Nanobody design against a DUF2188 domain-containing protein from Ectothiorhodospiraceae

Target sequence: MQARRRPFPCPVIELVQHRMGWEISYYDAHGHVKHLASAKSEPGALRVARQVAELYGYQGEVIIRSATGTYKIRI

Starting nanobody, numbered sequentially along the chain, as is the target: QVQLVESGGGVVQAGGSLRLSCAASGSNVRIVVMAWYRQAPGNVRRLVAAINGRGTTTNYEDSVRGRFTISRDNAENTVSLQMNSLKPEDTAIYYCNVDWKRGPSSPLEDSWGQGTQVTVSS

Modelled complex:
């Protein structure tokens, strides 16, 4: 499996699982990334993603890159 | 185009308090998010707290929730971080970060402060 992420339309919020938890990032319409938060669990990461969406006025789906796969959800 | 001036760092004993302040200056800009990040030696820079431009939404790293409070003074475009119950693991360089726009349809841009050292001794 390639480790490189696929391109995605921006703006977008991305949640990435790593060994010790989750990282939450916001990409603006020009692809500029802000690494805004971390969380210890997926439910925690989703809660933080809702706060990040509110901070930036974001209303789209979030991308979730978990250990078991990549998917999108509306939050 | 947004310049940031940070203040308030220093050395304090564990259990003590510090208040960081960051004043943002610039004309004809809309401030979207103001935030504090920190970086300890050997680690990546991580978000500590953020507040939106209207002051209605905040976000905190779990390790500081309940101990740190981010607040904003709209009249002076100043963001502050009140840090209570400080622990040695809070030792880091703290950076002010501001996301801003020139106009409603303009791209987001950001500015960073130079950083201020916070050292918590046991």
């Amino acid at each position: 499996m390639q480790a490189r992420r696929r391109p995605f339309p921006c703006p977008v919020i991305e949640l990435v699982q790593h060994r010790m938890g989750w990282e939450i990032s916001y990409y603006d319409a020009h692809g500029h990334v802000k690494h805004l938060a971390s969380a210890k669990s997926e439910p925690g990461a989703l809660r933080v993603a809702r706060q990040v969406a509110e901070l930036y006025g974001y209303q789209g789906e979030v991308i979730i890159r978990s250990a078991t796969g990549t998917y999108k959800i509306r939050i | 185009q947004v310049q940031l001036v940070e203040s308030g760092g220093g050395v304090v004993q564990a259990g003590g308090s510090l208040r960081l302040s960051c004043a943002a200056s610039g004309s004809n800009v809309r401030i979207v998010v103001m935030a504090w990040y920190r970086q300890a030696p050997g680690n990546v820079r991580r978000l500590v707290a953020a507040i939106n431009g209207r002051g209605t939404t905040t976000n905190y790293e779990d390790s500081v929730r309940g101990r740190f409070t981010i607040s904003r003074d709209n009249a002076e475009n100043t963001v502050s971080l009140q840090m209570n119950s400080l622990k040695p693991e809070d030792t880091a360089i703290y950076y002010c970060n501001v996301d801003w726009k020139r106009g409603p349809s303009s791209p987001l841009e950001d500015s960073w402060g130079q950083g201020t050292q916070v050292t918590v001794s046991s």

All structures and binding outcomes here are computed predictions, and none comes from an assay.

1. The first round makes the change E109P in the binder's CDR3, where E109 has no lasting contact with the target. Does the variant lose affinity? Yes, the predicted loss is large. The variant cannot be placed on the target with any certainty. Proline restricts the backbone and has no amide hydrogen, so it may distort a loop in which the neighbouring L108 lies against the target's D28 and Y56, and D110 forms a salt bridge with the target's K34. The starting design remains the template, the best design so far and the one on which the next change is made.

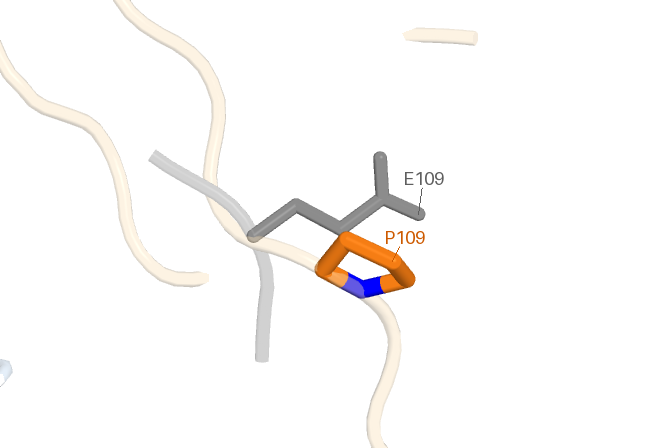
E109P, with no target residue near enough to draw; close-ups show the old side chain in gray, the new one in orange and target residues in blue. In every panel, a dashed line is a polar contact in that particular model; a bond that most other predictions lack is treated as absent in the text.

2. In CDR2, the binder's T57 rests against E54 and L55 on a target helix. What happens to binding in the T57L variant? It is predicted to rise sharply. L57 lies against E54, so the gain does not come from reaching new residues. Leucine is longer and less polar than threonine, and probably covers the hydrocarbon part of the glutamate side chain better. The T57L design becomes the template.

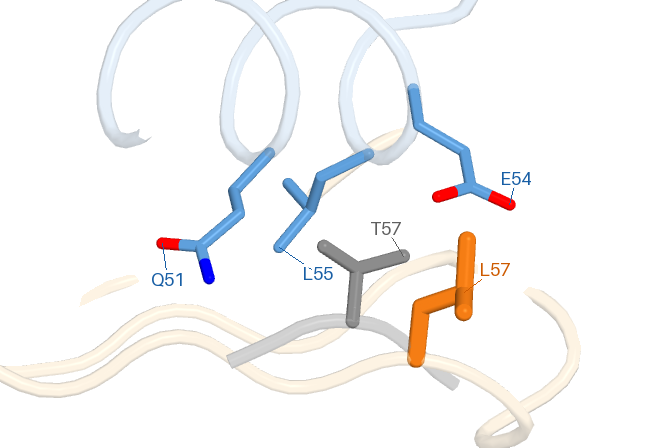
T57L beside the target's Q51, E54 and L55.

3. In this template, the binder's E109 just brushes H30, in a target loop. After E109K, does the binder hold the target more or less avidly? Much less avidly, the prediction suggests, and no dependable binding arrangement emerges. The slight contact with H30 does little to explain this. One possibility is that the new positive charge is unwelcome beside D110, which pairs with the target's positively charged K34. The template keeps E109.

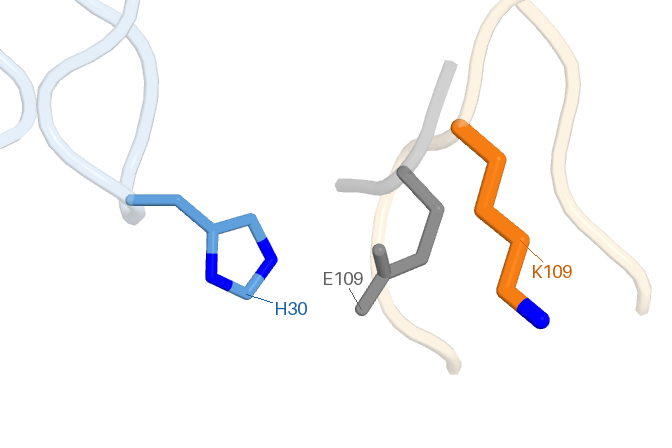
E109K beside the target's H30.

4. The binder's V33, in CDR1, sits against L55 and Y56 of the target helix. Does the V33S variant lose affinity? Yes, the model predicts a steep fall and finds no convincing complex. Valine offers a branched, nonpolar surface to the leucine and the aromatic ring. Serine is smaller and polar, so it would probably fill this space poorly and put a hydroxyl in greasy surroundings. V33 stays.

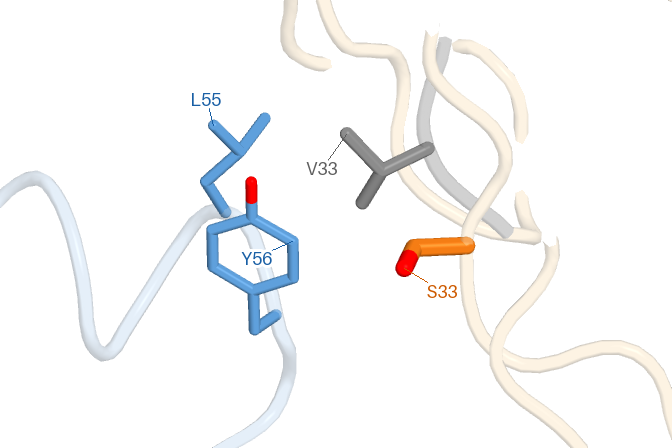
V33S beside the target's L55 and Y56.

5. This round changes the binder's L57, which lies against the target's E54, to serine. What happens to binding in the L57S variant? It is expected to drop a long way. S57 only grazes E54 and L55, and although the binder's D99 gains a hydrogen bond to the target's Y56, that does not make up the difference. Leucine outperforms both threonine and serine, which suggests that nonpolar bulk matters more here than a hydroxyl. L57 is retained.

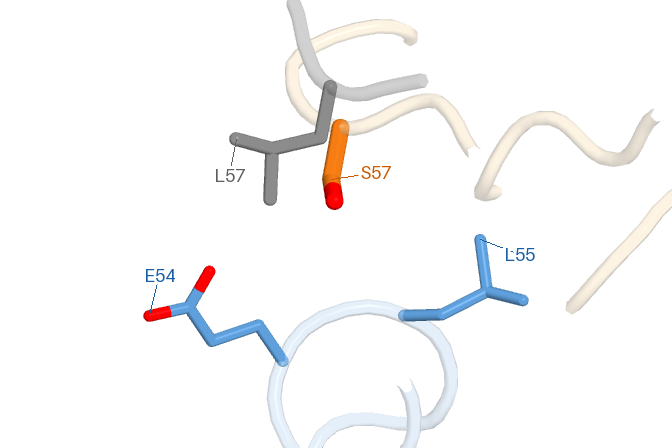
L57S beside the target's E54 and L55.

6. The binder's G103, in CDR3, makes no consistent contact with the target. After G103S, is binding more or less avid? Apparently neither, as predicted binding is about the same. S103 also stays clear of the target, and the loop seems able to accept a small side chain here. With nothing gained, the template keeps G103.

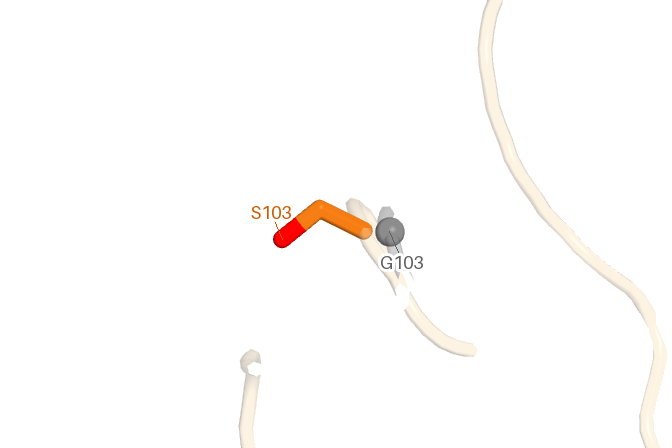
G103S, with no target residue near enough to draw.

7. In CDR1, the binder's V32 makes only glancing contact with the target's Y56. Does the V32R variant lose affinity? No, it is predicted to gain a great deal. R32 forms a hydrogen bond to the backbone of Y56. Arginine has the reach and the hydrogen-bond donors that valine lacks, and backbone carbonyls near the end of a helix are good partners for it. The contacts around the target's K34 also shift: the binder's W112 now leans against it, while the hydrogen bond from N97 and the salt bridge from D99 disappear. The gain may therefore reflect a resettled interface as well as the new bond. The template now carries both V32R and T57L.

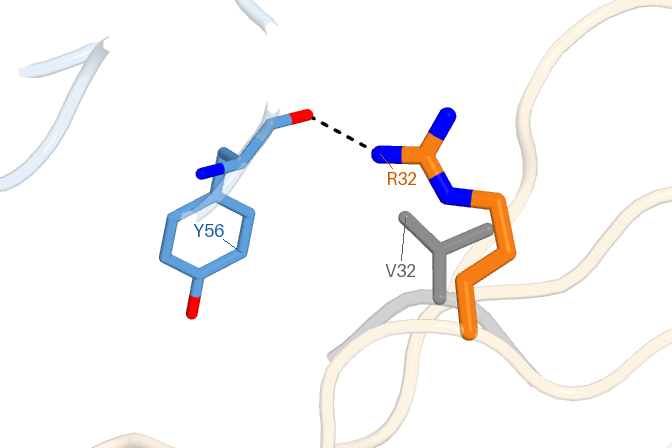
V32R beside the target's Y56.

8. The binder's A50, in CDR2, nestles against the target's L55. What happens to binding in the A50S variant? It falls heavily in the prediction, and the variant has no reliable placement on the target. Serine adds only a hydroxyl, but burying that group against a leucine would probably cost it its hydrogen bonds to water without supplying a new partner. A50 stays.

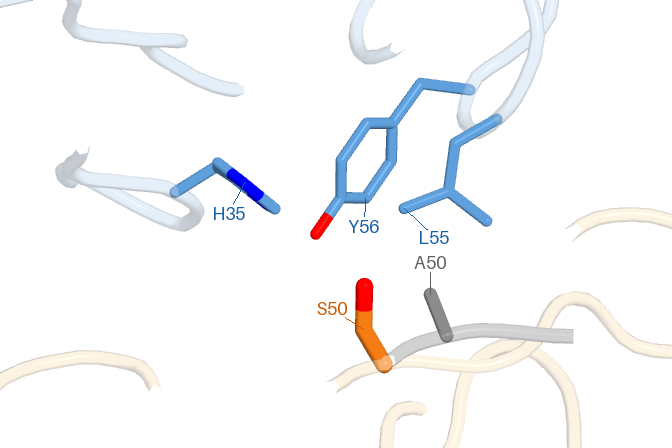
A50S with the target's H35, L55 and Y56.

9. Next along CDR2, the binder's I51 is only marginally in touch with the target's L55. After I51P, does the binder hold on more or less avidly? Far less avidly, according to the model, which yields no trustworthy complex. So slight a contact is unlikely to be the cause. In nanobodies this residue usually points into the body of the domain from a beta strand. Proline could disrupt that strand and displace the flanking A50 and N52, both of which meet the target's L55. The template keeps I51.

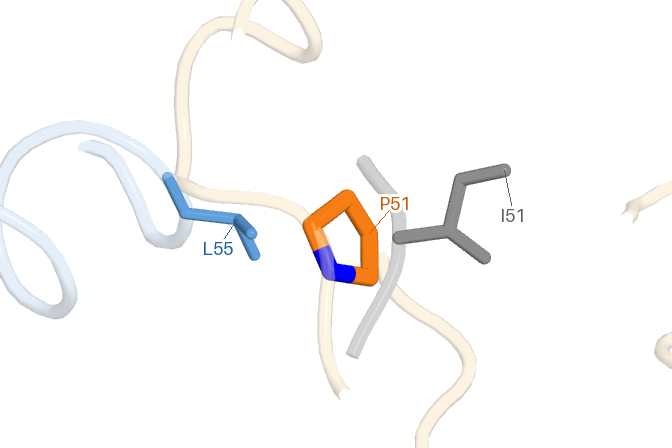
I51P near the target's L55, with the variant laid onto the earlier design's pose.

10. This round makes the change V33A, at the binder valine that meets the target's L55 and Y56. Does the variant lose affinity? Yes, the computed loss is large, and how the variant would sit on the target is uncertain. Alanine is nonpolar, so the polarity of serine is probably not the whole story of round 4. Both replacements are smaller than valine and would likely leave a gap against the helix. V33 is kept.

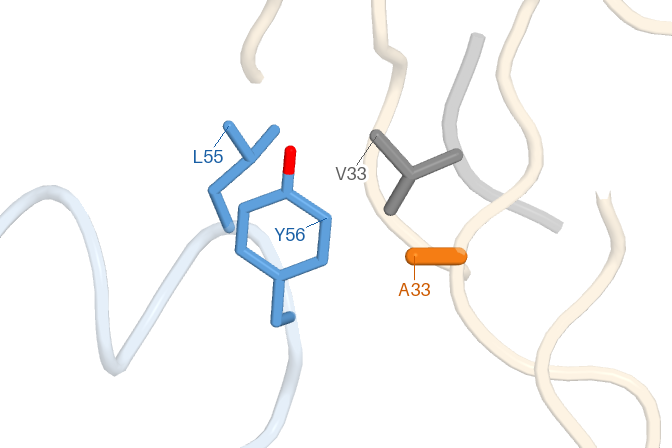
V33A beside the target's L55 and Y56.

11. The binder's R32 donates a hydrogen bond to the backbone of the target's Y56. What happens to binding in the R32E variant? It is predicted to go down markedly. E32 finds no stable contact, and the binder's N52 also comes away from the target's L55. Like the original valine, a charged glutamate side chain cannot donate a hydrogen bond to a carbonyl, and its negative charge may be repelled by the helix end. The position seems to need a donor as well as length, and R32 stays.

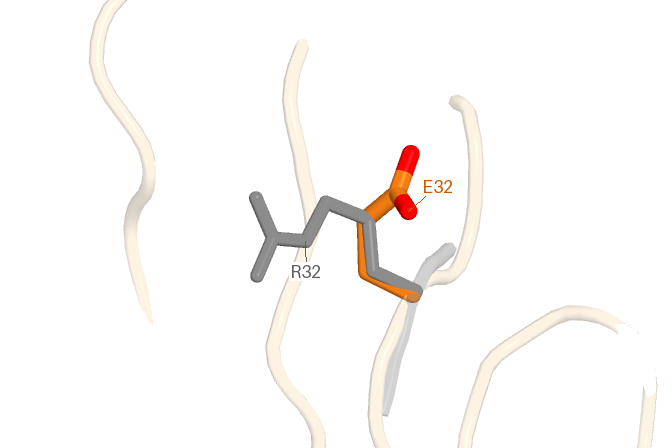
R32E, with the old binder laid onto the new pose and no target residue near enough to draw.

12. In the current template, the binder's E109 forms a hydrogen bond with the target's H30. After E109L, is binding more or less avid? Neither, it seems, since the prediction hardly moves. L109 has no persistent contact with the target, so the bond to H30 apparently contributes little, and a negative charge is not required here. The template retains E109.

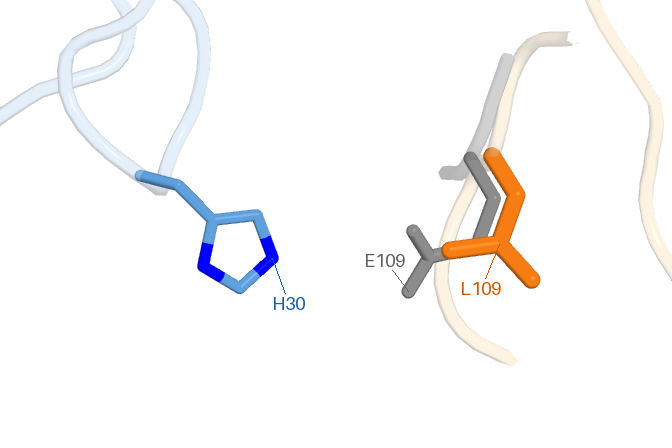
E109L beside the target's H30.

13. The change V33Y puts an aromatic ring where the binder's valine meets the target's L55 and Y56. Does the variant lose affinity? Yes, a large loss is predicted, with no credible arrangement of the two proteins. Tyrosine is probably too bulky to fit against the helix. Taken with serine and alanine, this points to a snug space that suits a side chain of about valine's size. V33 remains.

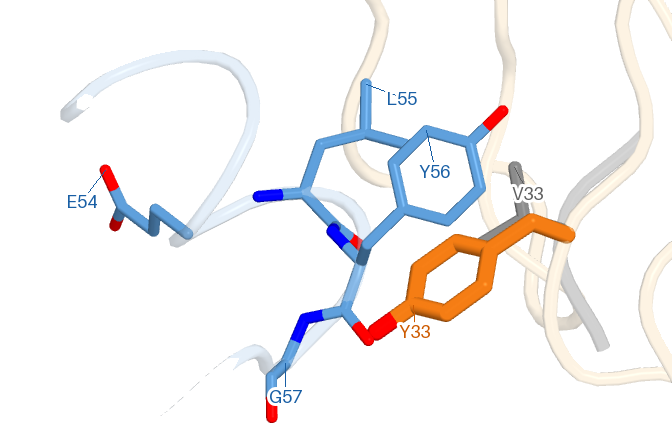
V33Y near the target's E54, L55, Y56 and G57, with the variant laid onto the earlier design's pose.

14. The binder's D99, in CDR3, now only skims the target's Y56. What happens to binding in the D99S variant? It is predicted to go down, though less drastically than in round 13. S99 forms a hydrogen bond with the target's K34, and the binder's E109 settles against the target's H30, but the binder's A50 and N52 both lose their hold on the target's L55. The binder may be shifting, trading valuable contact with the helix for less useful contacts elsewhere. Removing a negative charge near K34 could also contribute. D99 stays.

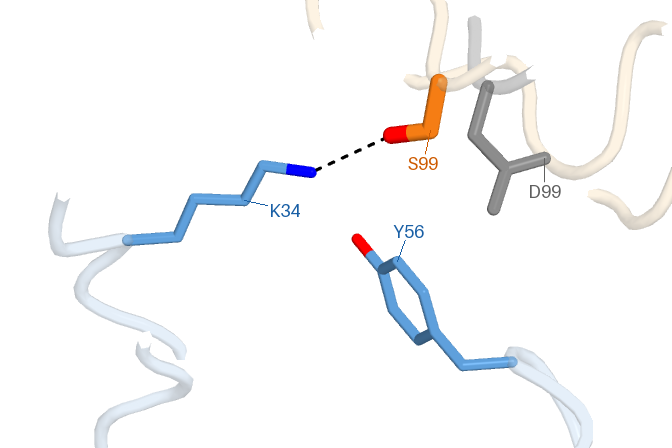
D99S beside the target's K34 and Y56.

15. E109P is now made in the template carrying R32 and L57, where the binder's E109 is hydrogen-bonded to the target's H30. Is binding more or less avid afterwards? Less avid in the model, by a clear margin though a smaller one than in round 1. P109 makes no regular contact with the target. Farther away, the binder's R32 loses its bond to the backbone of the target's Y56, and N52 parts from the target's L55. Leucine gives up the H30 bond without penalty, so the likelier cause is that proline reshapes CDR3 and alters how the whole binder sits. The template is unchanged.

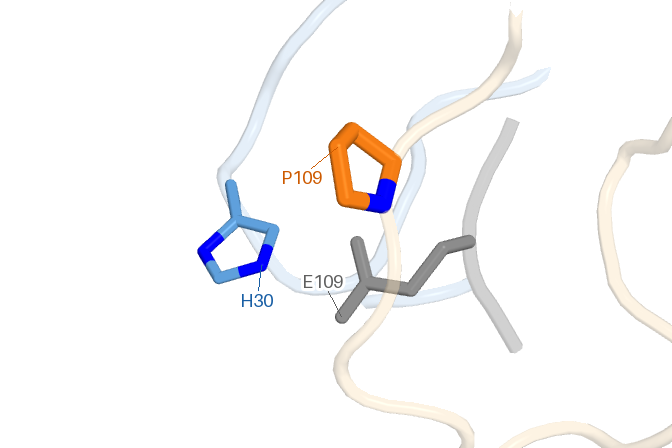
E109P beside the target's H30.

16. At the base of CDR3, the binder's N97 lightly contacts K34, on a target strand. Does the N97Y variant lose affinity? Yes, the expected loss is large, and no well-defined complex is found. The binder's Y37, D110 and W112 already surround this lysine, so a tyrosine ring may crowd them or push K34 away. N97 is kept.

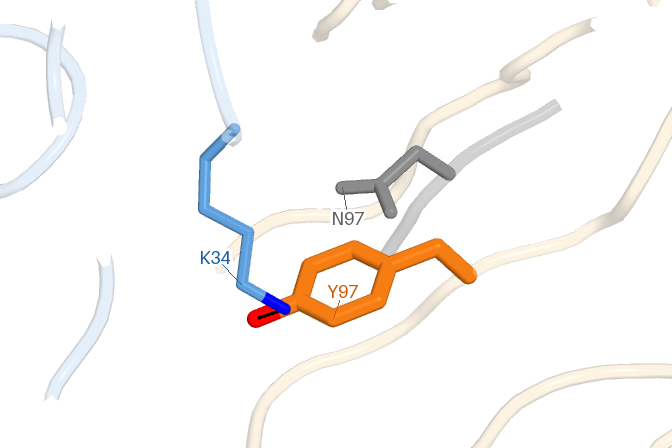
N97Y beside the target's K34.

17. The change E109N replaces the binder glutamate that bonds to the target's H30 with a shorter, neutral amide. What happens to binding? It likely stays put, going by the prediction. N109 has no sustained contact with the target. As with leucine, losing the H30 bond costs little, which suggests that the trouble with proline and lysine comes from what they introduce. The template keeps E109.

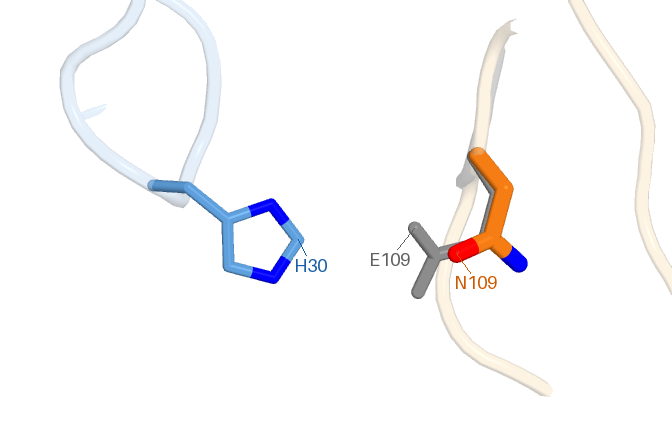
E109N beside the target's H30.

The best design overall is the template from round 7, carrying T57L and V32R. It is predicted to bind far better than the starting nanobody, and its interface is modelled with confidence.

Final sequence: QVQLVESGGGVVQAGGSLRLSCAASGSNVRIRVMAWYRQAPGNVRRLVAAINGRGTLTNYEDSVRGRFTISRDNAENTVSLQMNSLKPEDTAIYYCNVDWKRGPSSPLEDSWGQGTQVTVSS

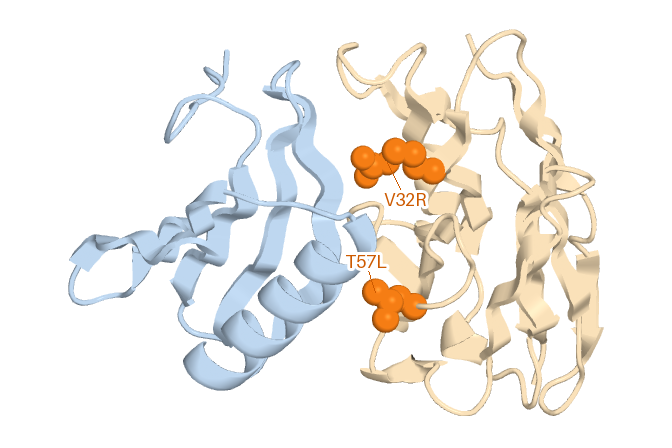
The whole final complex, with the target in pale blue, the binder in pale orange and the side chains changed by V32R and T57L as orange spheres.

The predictions favor a binder that fits closely around the target's helical residues E54, L55 and Y56. On the binder, that means a long hydrogen-bond donor such as arginine at 32, a valine-sized nonpolar side chain at 33, a small nonpolar one at 50 and a larger one such as leucine at 57, with N52 staying against the target's L55.

The target's strands provide the other part of the modelled interface. The binder's Y37 and W112 flank the target's K34, and D110 forms a salt bridge with it, despite lying near the like-charged D28 of the target. The binder's R46 pairs with the target's E23 and, along with V44, lies against the target's H35. The binder's L47 makes a backbone-to-backbone hydrogen bond with H35 and rests on the target's L36. None of these binder residues was varied, so their individual importance is untested.

The predictions favor keeping the binder's N97 and D99, while allowing serine at 103 and leucine or asparagine at 109. They argue against smaller or much larger side chains at 33, small hydroxyl-bearing ones at 50 and 57, glutamate at 32, tyrosine at 97, serine at 99, lysine at 109, and proline at 51 or 109.